# Substitutions in a minibinder against Coq10

The target was the mitochondrial coenzyme Q-binding protein Coq10 of Schizosaccharomyces pombe.

Target sequence: MAFRCTLRRLECYRASRLMPYKPSFLFSLISNVNEYERFVPFCQKSKVTEYDPKTGYPTKADLTVGFKGLCETFDSKVVCDPVALTVLADASHHRLFRRLKTHWSIEEASRGRVRVDLEVDFEFASKLHGMMSKFVGSSVASEIIQGFVQQAKIKHKLESENEK

Starting binder sequence: PSESMTPEDKIDKAVYKFALLLVFDIAIRRLAKGEMTKEEALSKGEKGYDELRSMTDHEEILEMLDTVYEEQVARIYEVAAAQ

Modelled complex:
Amino acid sequence: MAFRCTLRRLECYRASRLMPYKPSFLFSLISNVNEYERFVPFCQKSKVTEYDPKTGYPTKADLTVGFKGLCETFDSKVVCDPVALTVLADASHHRLFRRLKTHWSIEEASRGRVRVDLEVDFEFASKLHGMMSKFVGSSVASEIIQGFVQQAKIKHKLESENEK
Amino acid sequence: PSESMTPEDKIDKAVYKFALLLVFDIAIRRLAKGEMTKEEALSKGEKGYDELRSMTDHEEILEMLDTVYEEQVARIYEVAAAQ
Repeated sequence: MAFRCTLRRLECYRASRLMPYKPSFLFSLISNVNEYERFVPFCQKSKVTEYDPKTGYPTKADLTVGFKGLCETFDSKVVCDPVALTVLADASHHRLFRRLKTHWSIEEASRGRVRVDLEVDFEFASKLHGMMSKFVGSSVASEIIQGFVQQAKIKHKLESENEK
Repeated sequence: PSESMTPEDKIDKAVYKFALLLVFDIAIRRLAKGEMTKEEALSKGEKGYDELRSMTDHEEILEMLDTVYEEQVARIYEVAAAQ
């Protein structure tokens, strides 16, 4: 087995980006679940509903995924690990999804670069056939990490300007 | 409703609606950012619509898919015209 096995299910979809920011900065963004509505496509609202009182990190959140004519709120358990630099969200057993989990991880790479990995593990409660199932999964992961890259750029620029 | 839907049919309808809206939302986002042409966005939406229609014979689900398709195609034209 050549790879770390964090989420290993039949329909786990992965996306990865190499980014030029500090690990702590990137972790602050993925653990700030209240702001997911700014970069997670289709997320109309995100709200942390419970925090760990010792660490201050989220432990539960409500994410509202919405389109015109369909709006669904997912109650998620959240696990933030500031040592491993991971965030896991688990909204399994929702009426539209038998399973819906996301896992962010951050690893230092060489020369000041940092790799951010996103894994999305989901299964609809009703079967989709053919290419639709794969298209939905791969597109969701790709759009989420692309939104995150843009959010990181915006936040980094703002923090640099505020320091001056 | 014009016909009876089982609990499974109701779940199917919601899932199919979610999937079709997602296909169009992704295409529209890419179109708005200049990463996809109008023609490419329409093609992606049509492929998703055709595939979802092929998965069911249920009239109420097919009617929902047709309604969503028409509305989302109109959105593609609106976004393209605004550029």

Nothing was measured in a laboratory; every structure and every effect was a computational prediction.

## L21→N

The binder substitution L21→N was predicted to be harmless. Leucine had rested against target F67 and L70, and asparagine kept only F67, suggesting that the L70 contact mattered little here. The starting design remained the parent sequence.

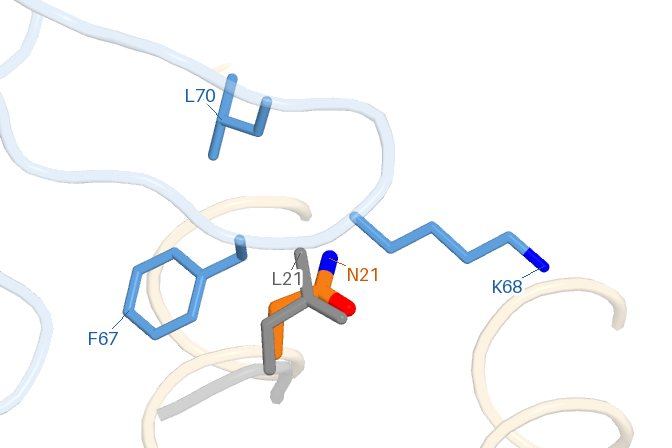
L21→N near target F67, K68 and L70, with the old side chain gray, the new one orange and target residues blue. Throughout, dashed lines are the polar contacts of just the one model drawn; the text follows the consensus of the predictions, so the two can differ.

## I11→V/D25→L/E51→N

Predicted affinity was about the same with I11→V/D25→L/E51→N, which was not kept. Binder position 11 stayed peripheral, and L25 met target F42 and F67 as aspartate had. N51 lost glutamate's packing with target M131 and M132 and its hydrogen bond to the M132 backbone. Either these were dispensable or another change offset their loss.

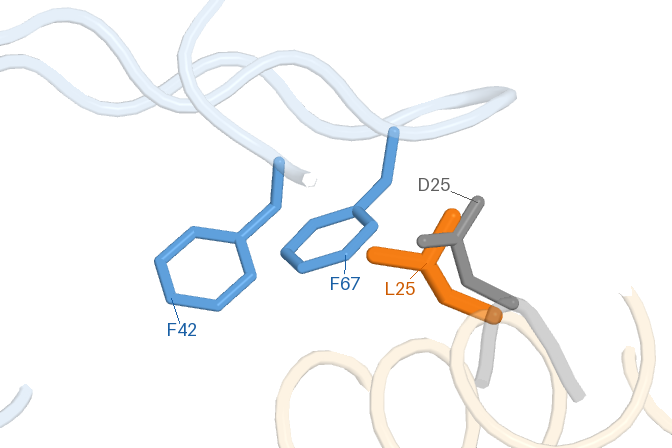
D25→L beside target F42 and F67.

## L21→K

The L21→K mutant was expected to bind no better or worse, leaving the parent sequence unchanged. Lysine stayed against target F67 and exchanged the L70 contact for a hydrogen bond to the target K68 backbone. Its long aliphatic stem may have partly replaced leucine.

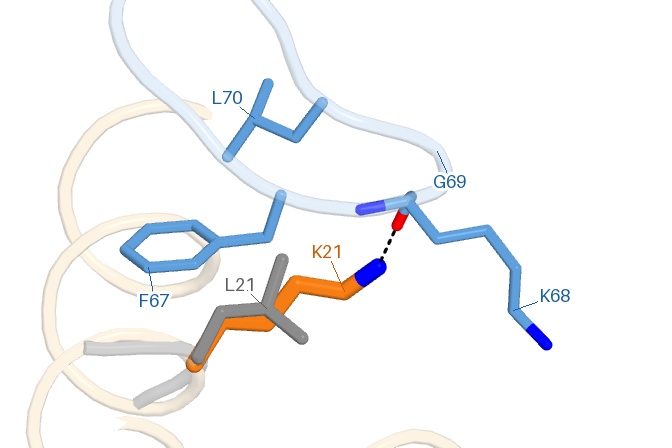
L21→K with target F67, K68, G69 and L70.

## E51→I

E51→I was predicted to be helpful. In the binder's second helix, isoleucine gave up the hydrogen bond to the target M132 backbone, retained packing with M131 and M132, and reached F135. A hydrocarbon side chain probably suited this nonpolar target patch better than charged glutamate or polar asparagine. This mutant became the parent sequence.

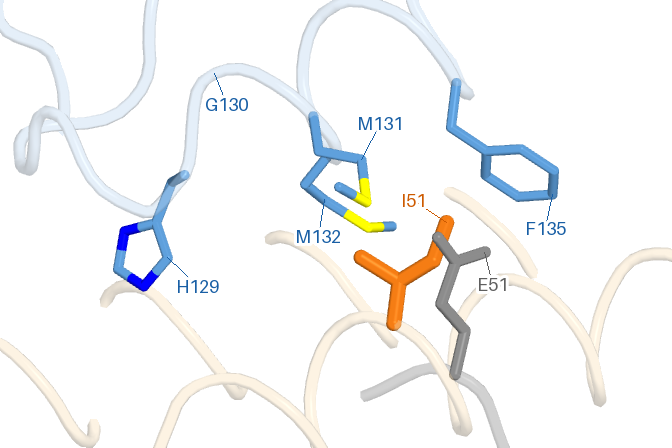
E51→I facing target M131, M132 and F135.

## D25→L/I26→Y/G48→W

The mutant carrying D25→L/I26→Y/G48→W was expected to be a weaker binder and was set aside. L25 added target F42, Y26 traded target V140 for F135, and W48 lay against target M131, M132 and F135. Meanwhile, binder F18 lost target V65, and binder A19 lost target F124 and M132. The added bulk may have displaced the first helix, although no single substitution could be blamed.

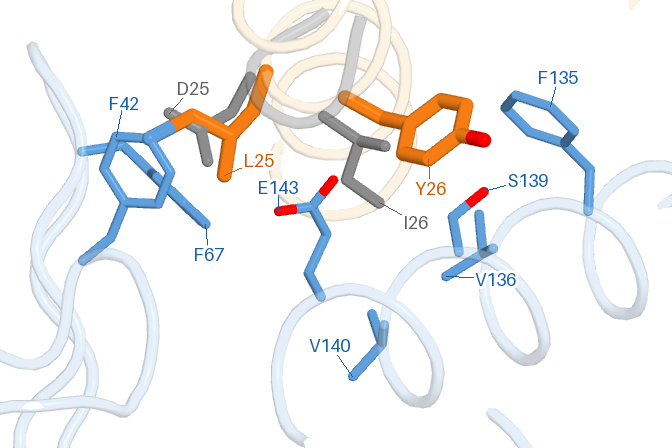
I26→Y and D25→L among target F42, F67, F135, S139, V140 and E143.

## F18→M/L21→G/R29→F

Predicted affinity was much lower after F18→M/L21→G/R29→F, so the parent sequence was retained. Binder F18 had nestled among target V65, F67, L70, L96, F97 and F124; methionine reached E72 but lost V65, F67 and F124. G21 only grazed target F67, and F29 lacked arginine's hydrogen bond to the target P41 backbone. A poorly filled hydrophobic pocket, a helix loosened by glycine and the missing bond could each have contributed.

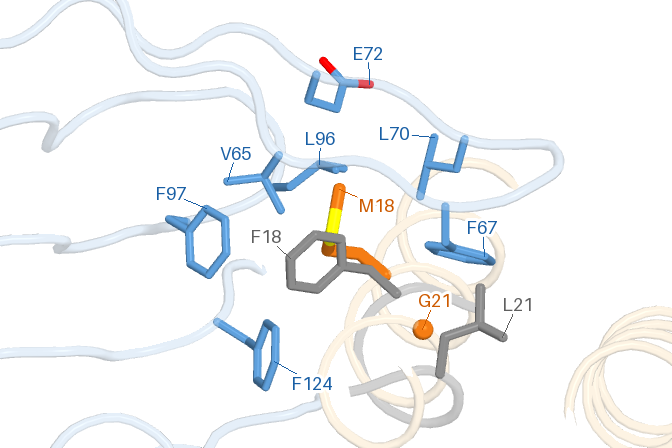
F18→M and L21→G with target V65, F67, L70, L96, F97 and F124.

## Y16→I/R29→S/R30→K

Together, Y16→I/R29→S/R30→K were expected to hurt greatly and were discarded. I16 gained target L128, but S29 no longer touched target P41 or bonded to its backbone. K30 preserved the salt bridge to target E143 while losing the hydrogen bond to S139. The arginines' reach and branched hydrogen-bonding groups plausibly mattered beyond charge alone, though neither was changed in isolation.

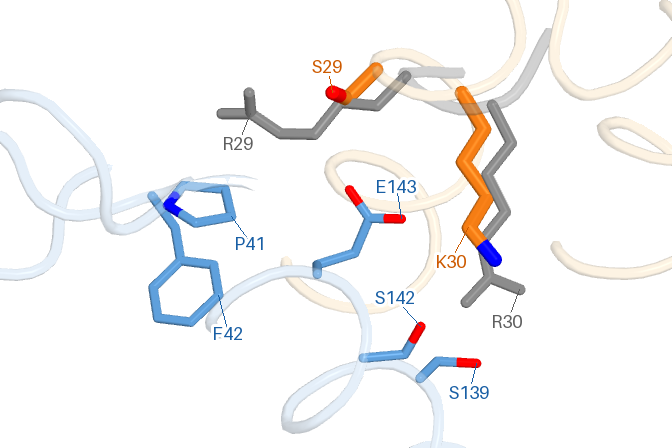
R30→K and R29→S near target P41, S139 and E143.

## K17→E/D25→M

With K17→E/D25→M, the design was predicted to bind slightly worse, and the parent sequence stood. Binder position 17 touched target L70 despite the charge reversal, and M25 added target P41 and F42 to the existing F67 contact. These local contacts did not explain the decline, though a salt bridge between binder K33 and target E143 disappeared elsewhere.

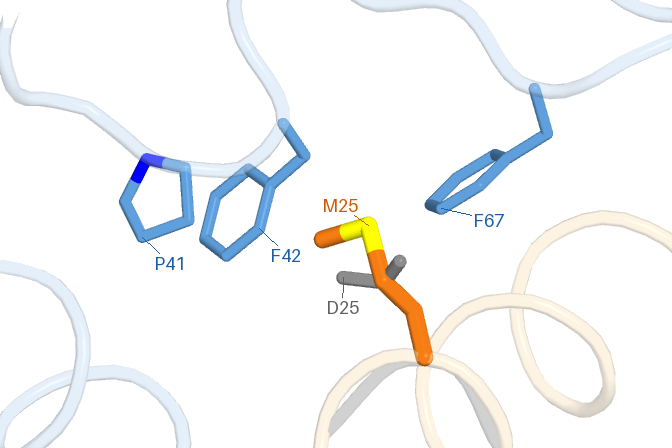
D25→M alongside target P41, F42 and F67.

## A19→Y/R29→L/E35→H

A19→Y/R29→L/E35→H was predicted to be harmful and was not carried forward. Y19 kept alanine's target partners, F124 and M132, added S133 and V136, and formed hydrogen bonds to the H129 and S133 backbones. However, L29 exchanged the bond to target P41 for contact with F42, and H35, in a binder loop, lost the bond to target Q146. Those losses, or crowding by tyrosine, may have outweighed the new contacts.

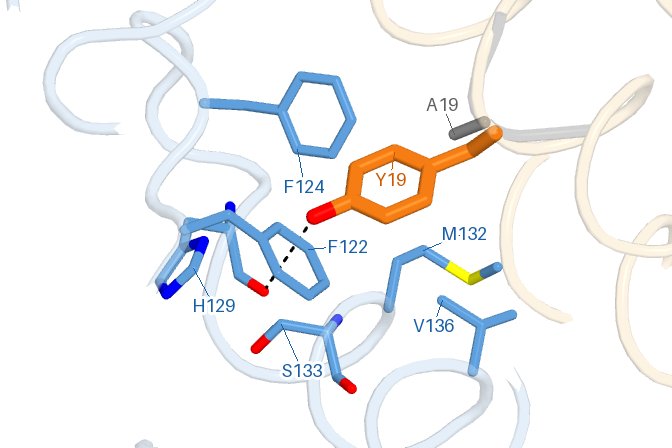
A19→Y amid target F124, H129, M132, S133 and V136.

## A14→T/K44→F

The A14→T/K44→F mutant was expected to be a stronger binder. T14 settled against target L96, which alanine had scarcely reached. F44 lost lysine's hydrogen bond to target S139 but stayed against F135, now pairing aromatic side chains. Better nonpolar packing at either site could account for the gain, and both substitutions entered the parent sequence.

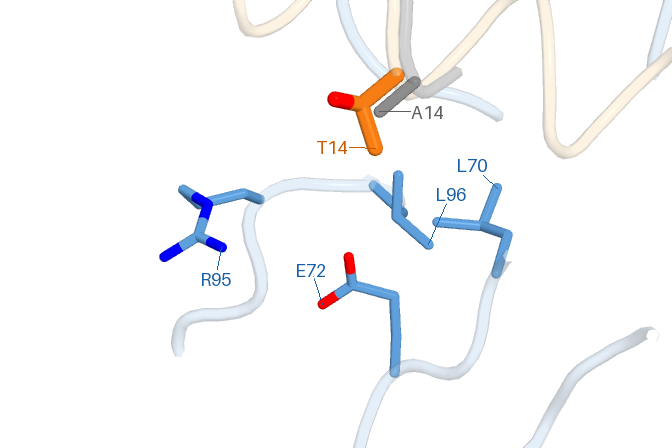
A14→T near target L70, R95 and L96.

## T14→V/L22→Y

T14→V/L22→Y gave a design predicted to bind far worse, and neither substitution was kept. V14 retained target L96 and added R95. Binder L22 had occupied a nonpolar site formed by target F42, F67 and V140. Tyrosine kept these partners, added V136, and formed hydrogen bonds to S139 and the V140 backbone. Yet binder F18, A19 and D25 lost target V65, F124 and F42, respectively, suggesting that the larger ring disturbed its neighbors. A contribution from V14 could not be excluded.

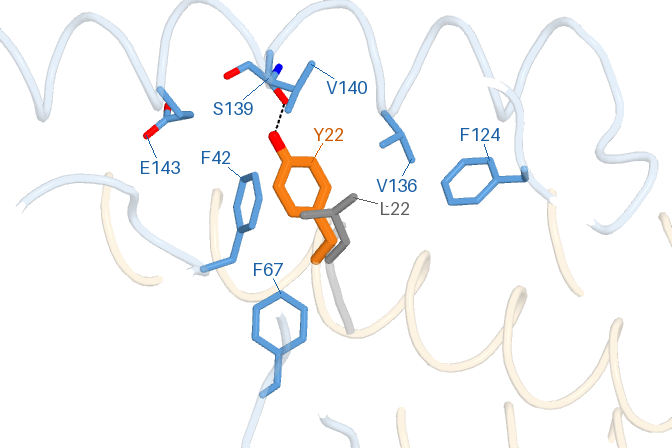
L22→Y among target F42, F67, V136, S139 and V140.

## E35→K

E35→K left predicted affinity essentially unchanged and was not adopted. Glutamate in this binder loop had sat near the like charge of target E143. Lysine removed that pairing but merely brushed target Q146, while binder K33 lost its hydrogen bond to Q146. The effects may have been small or have canceled.

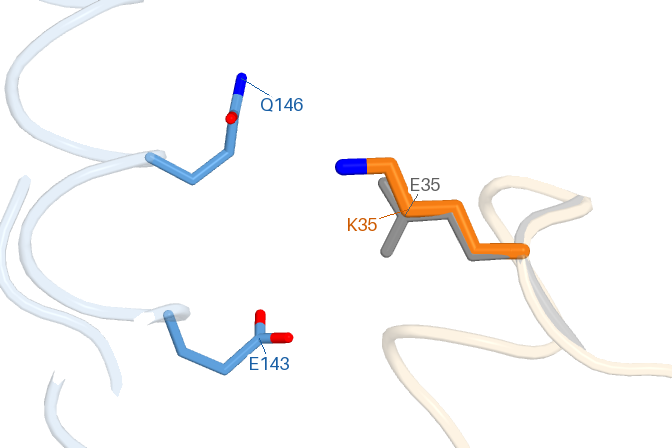
E35→K near target E143 and Q146.

## I11→N/G48→A/M55→V

The combination I11→N/G48→A/M55→V was expected neither to help nor to hurt. N11 made fuller contact with target R95, as did A48 with target M132 and F135, whereas the shorter V55 kept target M131 but lost L128. Modest gains and losses apparently balanced, and the parent sequence stayed as it was.

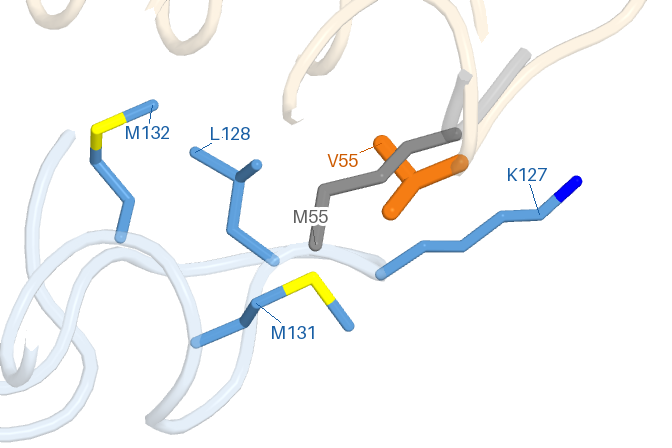
M55→V beside target L128, M131 and M132.

## L21→Y

L21→Y was predicted to be harmless, with no advantage over the parent sequence, so leucine stayed. Tyrosine touched the same target residues, F67 and L70. Taken with asparagine and lysine, it suggested a permissive position where quite different side chains could lean on F67.

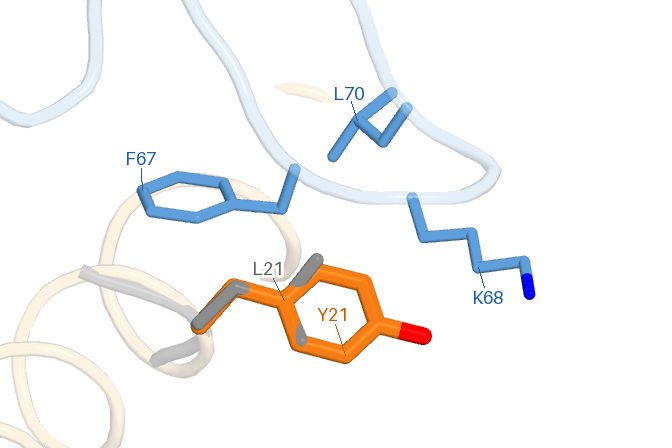
L21→Y with target F67, K68 and L70.

## Y16→H/V23→A/D25→N

Predicted affinity was higher for Y16→H/V23→A/D25→N, and all three substitutions were kept. H16 lost tyrosine's contact with target L128, A23 largely withdrew from target F135, and N25 remained against target F42 and F67. Elsewhere, binder A19 regained target M132, and binder R29 formed a salt bridge with target E143. Removing a charge beside aromatic rings may have helped, or smaller side chains may have let the helix sit closer; the mutant did not separate these possibilities.

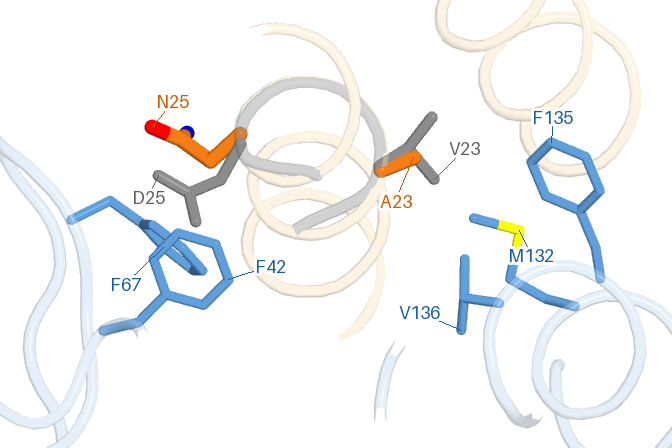
D25→N and V23→A with target F42, F67, M132, F135 and V136.

## A14→T/Y16→H/V23→A/D25→N/K44→F/E51→I

The last mutant, with these six accumulated substitutions, was the best of the series. It was predicted to bind far better than the starting design, and its interface was modeled with confidence.

Final binder sequence: PSESMTPEDKIDKTVHKFALLLAFNIAIRRLAKGEMTKEEALSFGEKGYDILRSMTDHEEILEMLDTVYEEQVARIYEVAAAQ

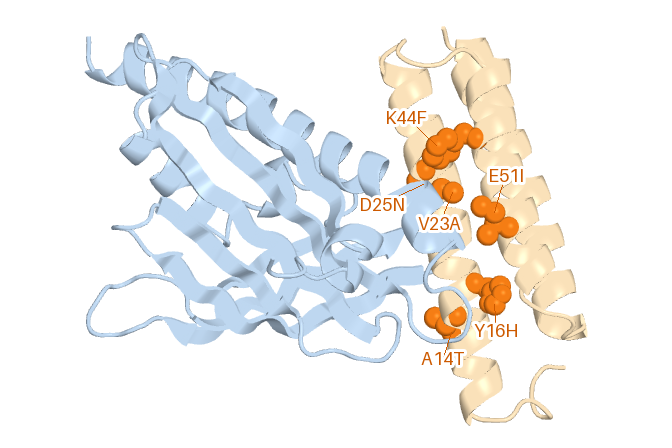
The whole final complex, with the target pale blue, the binder pale orange and side chains that differ from the start as orange spheres.

The predictions favored a binder whose first helix placed F18 among target V65, F67, L70, L96 and F97, and L22 against target F42, F67 and V140. Farther along, they favored arginines at binder positions 29 and 30, reaching target P41, S139 and E143. Every mutant that replaced one of these four binder residues was predicted to bind worse, although each carried other substitutions too.

On the binder's second helix, the predictions favored nonpolar side chains facing target M131, M132 and F135. The clearest case was I51, the only gain traced to a single substitution. Binder F44 and T14 were favored as a pair, and H16, small A23 and neutral N25 as a group. Position 21 accepted varied side chains, and position 35 either charge.

The predictions argued against combinations that put large aromatics at binder positions 19, 22, 26 or 48, removed the F18 ring, introduced glycine at 21, or replaced the arginines. Extra contacts at one position were a poor guide to predicted affinity when neighboring residues lost theirs.